The binder covered a surface made mostly of loops, with a few strand and helix residues, on a Tox-PL-2 domain-containing protein from the Cyanobacteriota/Melainabacteria group. Aromatic and aliphatic side chains lay there among polar and charged groups. Every structure and binding outcome described here was predicted by computation, and none was measured.

The target, possibly one domain of the full protein, had this sequence: MNFNTINGGLSCPFCKEKIVSGVGFQYGTIDNRQYAVGDEIDWTGTPCRPSKKPAEDLVKTVGYFNCDNVRCSSWQDCYPDIQTALVTIEKNKIKSLEIYSGPELERQYQIIEPGSLAEL

The starting design was a helical minibinder of 64 residues: RRELLEIFKKKDMDYYDLAIGLSMLFRFLRKRGFSLDSIAEIFTRIRKMTDQEEMVSYVERVIN

A model of the two together, with the target as the first chain:
Amino acid sequence: MNFNTINGGLSCPFCKEKIVSGVGFQYGTIDNRQYAVGDEIDWTGTPCRPSKKPAEDLVKTVGYFNCDNVRCSSWQDCYPDIQTALVTIEKNKIKSLEIYSGPELERQYQIIEPGSLAEL
Amino acid sequence: RRELLEIFKKKDMDYYDLAIGLSMLFRFLRKRGFSLDSIAEIFTRIRKMTDQEEMVSYVERVIN
């Protein structure tokens, strides 16, 4: 399956329960790997997204999740129930996860920063 | 349904696809009268599967 996951560091904005199944994203070597916040991104395998590690220290991209709590209002009030997380990577380490609240994205798994990578 | 299974069968299925599939499956199972406890158990099983063919087979059994 074509993603990596990040576990920990995020709570559902609707029910406030921790997201334990993780946030799926596409950055670094894509090999269905589980990361935690603070982990360094691996680039040694293939495929990679971007094709190589960016030179920039700060990268912001998005990932996706559902709330693990099937009783959450997000399951009853939304369809499809897909939420977006902002993934902040600093010096090739996962710095933080937070709920994405920015403008509508043009691409799945968009790299928001640096702008030179937004077309991926 | 066939649209539901097509999401789980998608080549190079990513996490966005999985999230869509679970959203569609949630609505399908609720419409069929499944309890929330049953849905939670089904989703827990799906999320533990690393093999896509196994996942598709399980979803097929659940929606029959």

The first trial made I20T+L36R+D37P+I39Y in the binder. Ile20, in helix 2, had rested against target Ile82. In helix 3, Leu36 had touched target Arg71, Asp37 had formed a salt bridge with it, and Ile39 had grazed target Val70. Due to these replacements, the predicted interaction was undermined. Thr20, Arg36 and Pro37 found no steady partners, Tyr39 only brushed target Cys78, and the binder shifted. Removing an acid and adding a positive charge near Arg71 probably hurt, as might a proline in a helix.

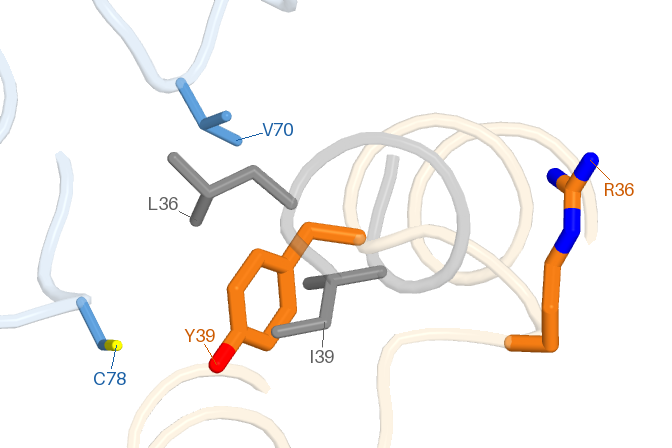
L36R+I39Y near target Val70 and Cys78, with the old binder laid onto the new pose, old side chains in gray, new ones in orange and target residues in blue. These views use one predicted model apiece and draw its polar contacts as dashes; the text counts only contacts that most of the models share.

The second trial applied M24W+A40I+R47Q+Q52L to the starting design. Met24 had touched target Tyr79, Ala40 had met Val70, and Gln52 had skimmed Met1. Arg47, in helix 3, had lain against target Ser21 and paired with Asp68. With these replacements, the binder was expected to bind far less tightly. It could not be placed reliably on the target, so no new contacts could be read. Either the lost arginine or the added bulk could have been responsible.

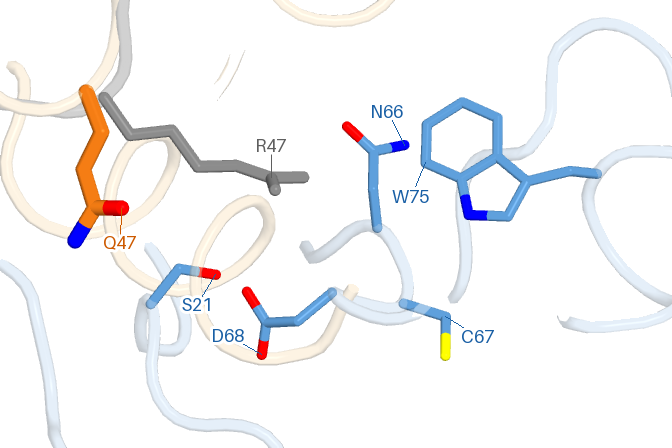
R47Q near target Ser21, Asn66 and Asp68, with the variant laid onto the earlier pose.

The third trial made L36H alone, at the leucine beside target Arg71. Modeling suggested that, upon this replacement, the binder lost affinity for the target. His36 touched both Val70 and Arg71, while binder Arg27 left target Tyr79 for a salt bridge with Asp81. These contacts did not clearly explain the loss, though a polar ring may have suited the site less well than leucine.

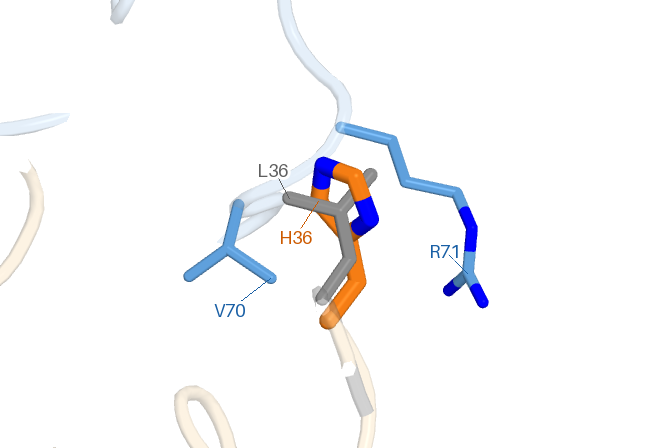
L36H beside target Val70 and Arg71.

The fourth trial, M13H, changed a binder loop residue whose side chain had rested on target Met1 and whose backbone had hydrogen-bonded to that of Asn2. The M13H variant was predicted to bind far less tightly than the best design so far, still the starting one. His13 kept the backbone bond but lost the contact with Met1, which suggested that this spot needed a hydrophobic side chain.

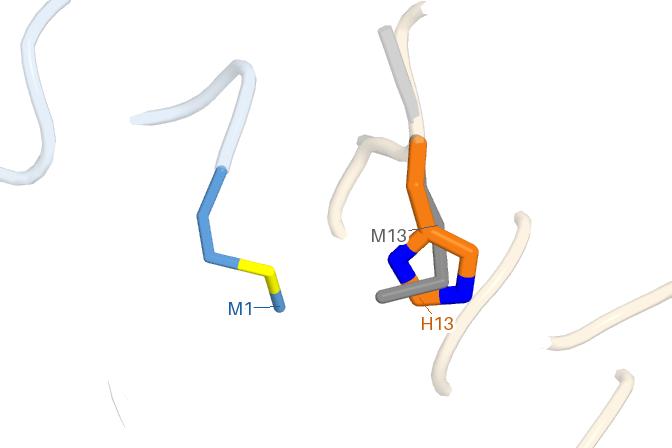
M13H beside target Met1.

The fifth trial, M13L, replaced the same methionine next to target Met1 and Asn2. Given this replacement, the binder was expected to bind the target better, and the variant became the best design so far. Leu13 preserved both the side-chain contact and the backbone bond, and binder Phe26 additionally reached target Val70. Leucine is hydrophobic like methionine but less flexible, so it may have settled against Met1 at a smaller cost.

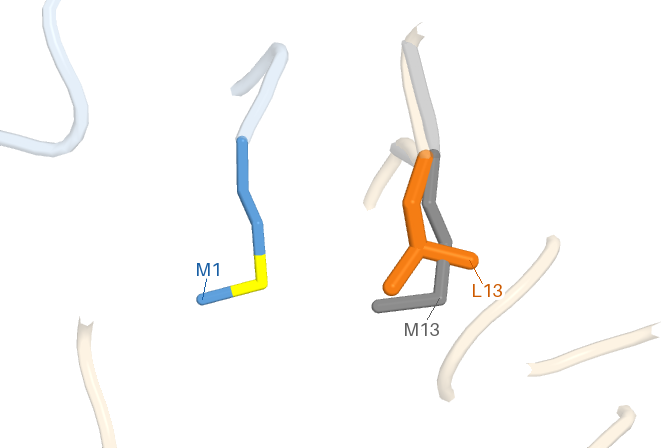
M13L beside target Met1.

The sixth trial added A19L+A40D. Ala19, in helix 2, had touched only target Ile82, and Ala40, in helix 3, had touched Val70. Due to this pair, the modeled interaction was reinforced, and both replacements were carried forward. Leu19 spread across target Tyr64, Phe65, Asn66 and Ile82, Asp40 stayed against Val70, and binder Arg47 gained a hydrogen bond to target Asn66. Leucine probably filled space that alanine had left empty, although neither replacement was tested alone.

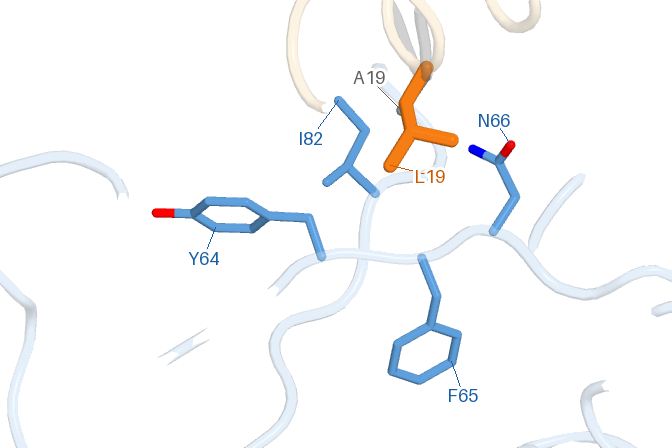
A19L among target Tyr64, Phe65, Asn66 and Ile82.

The seventh trial made L13I+M24A+D40A+F43L. Leu13 had contacted target Met1 and Asn2, Asp40 had touched Val70, and Phe43 had leaned on Trp75, while Met24 by now scarcely reached Tyr79. With these replacements, the binder was expected to bind about as tightly, and they were not kept. Ile13, Ala40 and Leu43 held the same partners as their predecessors, and Ala24 had none. These positions apparently tolerated some variation, unless gains and losses canceled.

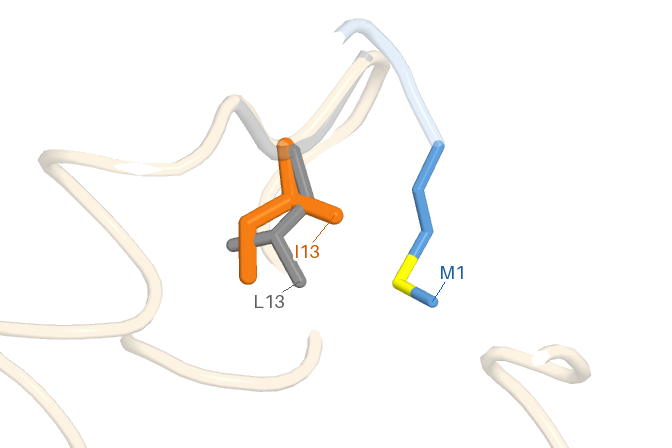
L13I beside target Met1.

The eighth trial made L13Y+S23L+D51W+M55I. Leu13 and the helix 4 residue Met55 had both lain against target Met1, which Asp51 grazed. Ser23, in helix 2, had touched target Tyr79 and Pro80. Modeling suggested that, upon these replacements, the binder lost much of its affinity. Tyr13 still met Met1 but lacked the backbone bond to Asn2, and neither Trp51 nor Ile55 held a contact. Leu23 reached target Trp75, Pro80 and Ile82, while binder Tyr15 lost its backbone hydrogen bond to target Tyr109. A loosened grip around the target's N-terminus was a plausible cause.

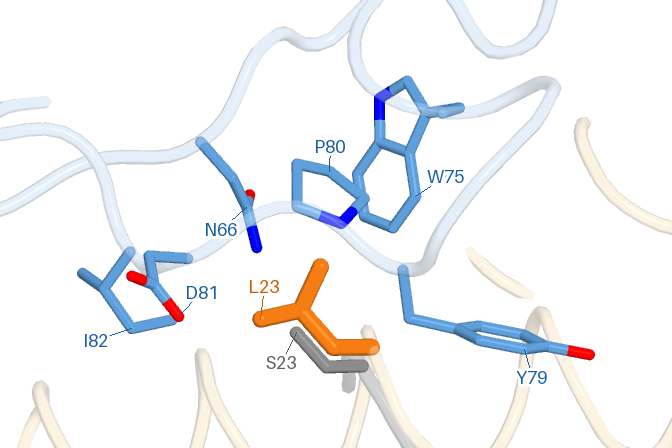
S23L near target Trp75, Tyr79, Pro80 and Ile82.

The ninth trial made L13I+D14S+Y16R+F26L. Leu13 had adjoined target Met1, and its loop neighbor Asp14 had touched Asn2 and hydrogen-bonded to Tyr109. In helix 2, Tyr16 had covered target Tyr64, Ile82 and Gln108, and Phe26 had met Trp75. The variant was predicted to bind far less tightly than the best design so far. Ser14 made only glancing contacts and Arg16 no longer reached Ile82, whereas Ile13 and Leu26 retained the old partners. This pointed toward positions 14 and 16 without separating them.

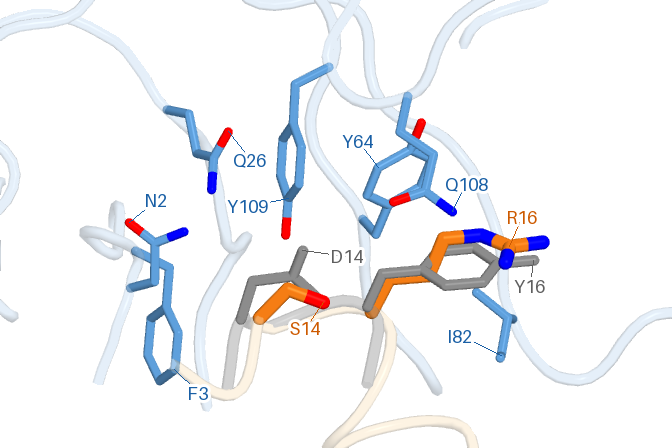
D14S+Y16R near target Asn2, Tyr64, Ile82, Gln108 and Tyr109.

The tenth trial, S23Y+L36I, changed the serine beside target Tyr79 and Pro80 and the leucine beside Arg71. Given this pair, the binder was expected to bind much as before, and neither replacement was retained. Tyr23 added contacts with target Trp75 and Cys78 and hydrogen-bonded to the backbone of Cys78 and Tyr79, while Ile36 remained on Arg71. Binder Arg27 lost its contact with Tyr79, which may have offset the additions.

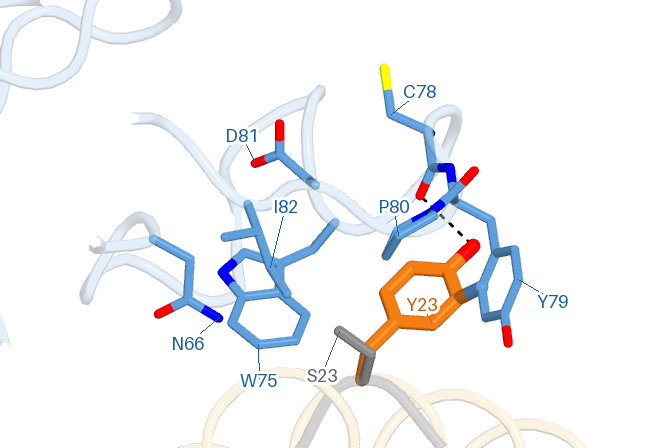
S23Y near target Trp75, Cys78, Tyr79 and Pro80.

The eleventh trial, S23P+M55F, changed that serine again, along with the methionine resting on target Met1. Due to these replacements, the predicted interaction was severely undermined. Pro23 touched target Trp75 and Pro80, Phe55 had no lasting contact, and binder Tyr15 again lost its backbone bond to target Tyr109. Proline lacks the amide hydrogen that a helix uses and may have distorted helix 2. However, this trial and the eighth both removed Met55, so that loss was also a candidate.

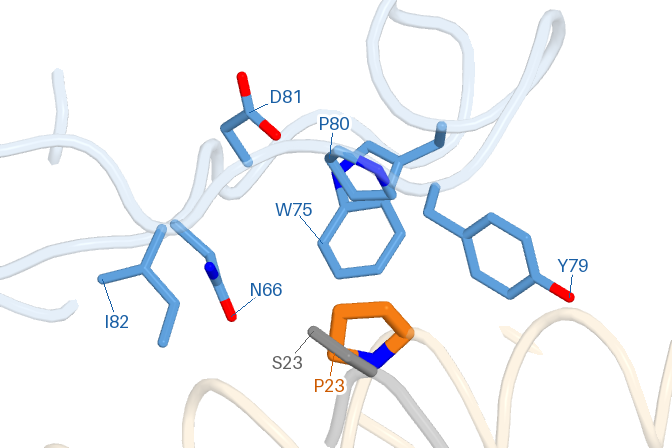
S23P near target Trp75, Tyr79 and Pro80.

The twelfth trial made R1M+D12E+F26Y+R30E. Binder Arg1 and Arg30 had lacked steady partners, Asp12 had brushed target Asn2, and Phe26 had rested on Trp75. With these replacements, the binder was expected to bind more tightly, and all four entered the best design so far. Tyr26 lay against target Val70 and Trp75 and hydrogen-bonded to Gln76 and the Val70 backbone. Glu30, one helical turn along, also bonded to Gln76. These bonds were the likeliest source of the gain, since positions 1 and 12 made no new contacts. Binder Arg47 meanwhile lost its salt bridge with target Asp68.

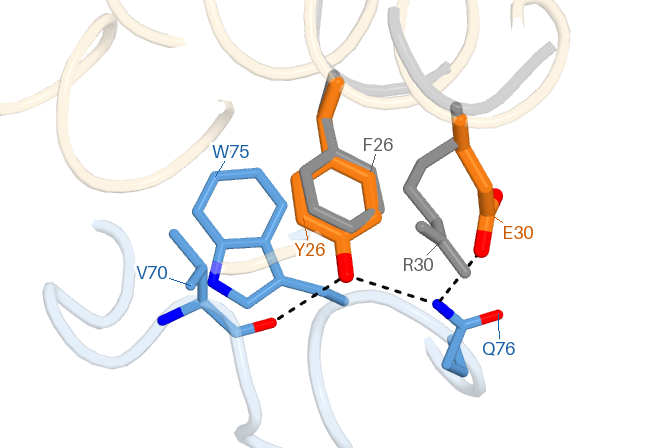
F26Y+R30E near target Val70, Trp75 and Gln76.

The thirteenth trial made D14F+F43S+R47N+Q52V. Asp14 had engaged target Asn2 and Tyr109, Phe43 had touched Trp75, Arg47 had hydrogen-bonded to Ser21 and Asn66, and Gln52 had skimmed Met1. Modeling suggested that, upon these replacements, the binder lost a great deal of affinity. No dependable arrangement of the complex emerged. Three established contact residues had changed at once, so the loss could not be assigned to any one.

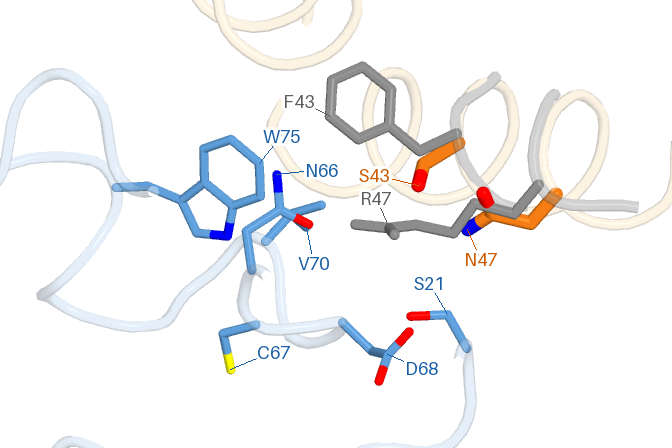
F43S+R47N near target Ser21, Asn66 and Trp75, with the variant laid onto the earlier pose.

The fourteenth trial, E12D+R47A, restored the original aspartate at a position grazing target Asn2 and removed the arginine bonded to Ser21 and Asn66. The variant was predicted to bind far less tightly than the best design so far. Asp12 still grazed Asn2, but Ala47 held no partner. Binder Tyr15 also lost contacts with target Thr5 and Gly22, and binder Met55 left target Met1. Shortening residue 47 was the more probable cause, with effects that seemed to spread along the interface.

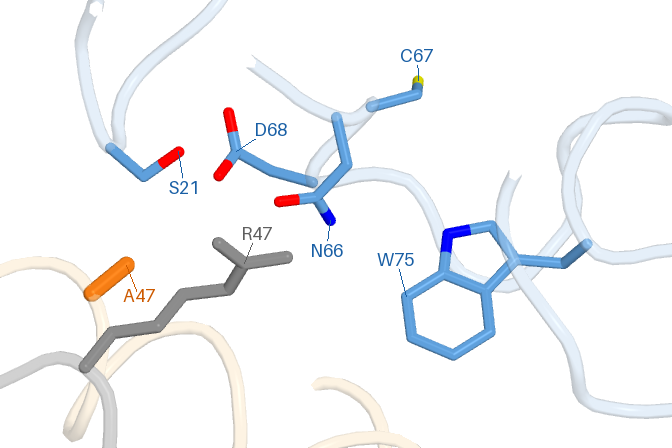
R47A near target Ser21, Asn66 and Asp68.

The fifteenth trial made R27I+L36D. Arg27, in helix 2, had lain against target Tyr79 and hydrogen-bonded to the Trp75 backbone, and Leu36 had touched Arg71. Given this pair, the binder was expected to bind the target worse. Ile27 and Asp36 stayed on Tyr79 and Arg71, but the bond to Trp75 disappeared and binder Tyr26 parted from target Val70. The missing hydrogen bonds probably contributed, and Asp36 formed no compensating salt bridge with Arg71.

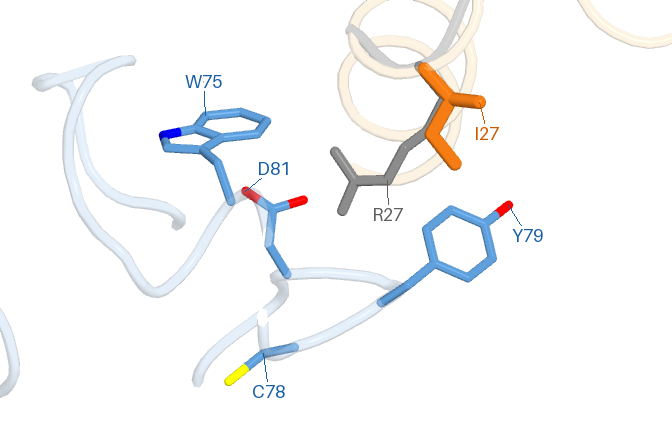
R27I near target Trp75, Cys78, Tyr79 and Asp81.

The sixteenth trial made R47I alone, replacing the arginine that bonded to target Ser21 and Asn66. Due to this replacement, the computed interaction was greatly undermined, and the binder could no longer be positioned with confidence. The result isolated the importance of Arg47. Since variants carrying glutamine, asparagine or alanine there had also fared badly, the site probably needed arginine's combination of reach and hydrogen-bond donors, and perhaps its charge.

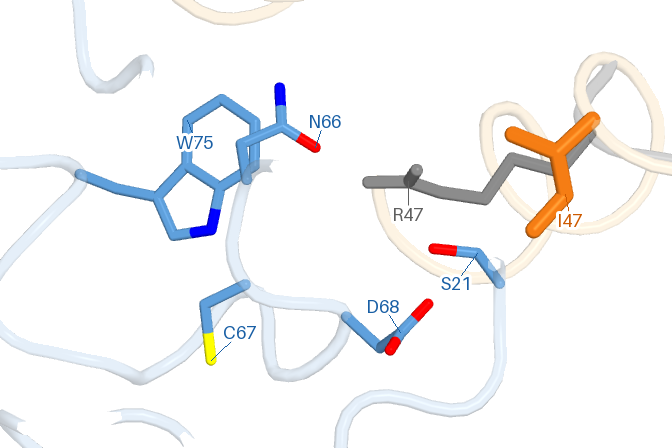
R47I near target Ser21, Asn66 and Asp68, with the variant laid onto the earlier pose.

The best design overall came from the twelfth trial and was predicted to bind far better than the start, with a confidently modeled interface. It carried R1M+D12E+M13L+A19L+F26Y+R30E+A40D and had this sequence: MRELLEIFKKKELDYYDLLIGLSMLYRFLEKRGFSLDSIDEIFTRIRKMTDQEEMVSYVERVIN

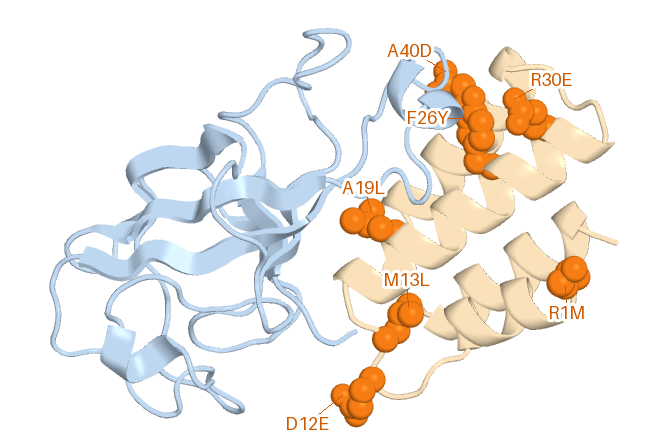
The whole final complex, with the target in pale blue, the binder in pale orange and side chains that differ from the start as orange spheres.

Against this target, the predictions favored arginine at binder position 47, facing target Ser21 and Asn66, and an aliphatic residue at 13, with leucine preferred to methionine against target Met1. Single replacements supported both choices, as well as leucine over histidine at 36, beside target Arg71. Combined replacements pointed to leucine at 19, against target Tyr64, Phe65 and Ile82, and to tyrosine at 26 with glutamate at 30, both bonding to target Gln76. They also favored keeping binder Asp14, Tyr16, Arg27 and Met55. Binder Tyr15 made broad contacts but was never varied, while positions 24, 40 and 43 appeared to tolerate smaller nonpolar side chains.

The predictions disfavored histidine at 13 or 36 and every tested departure from Arg47. Less certainly, because those replacements came in groups, they also disfavored tyrosine at 13, a charge at 36 and proline in the helices facing the target.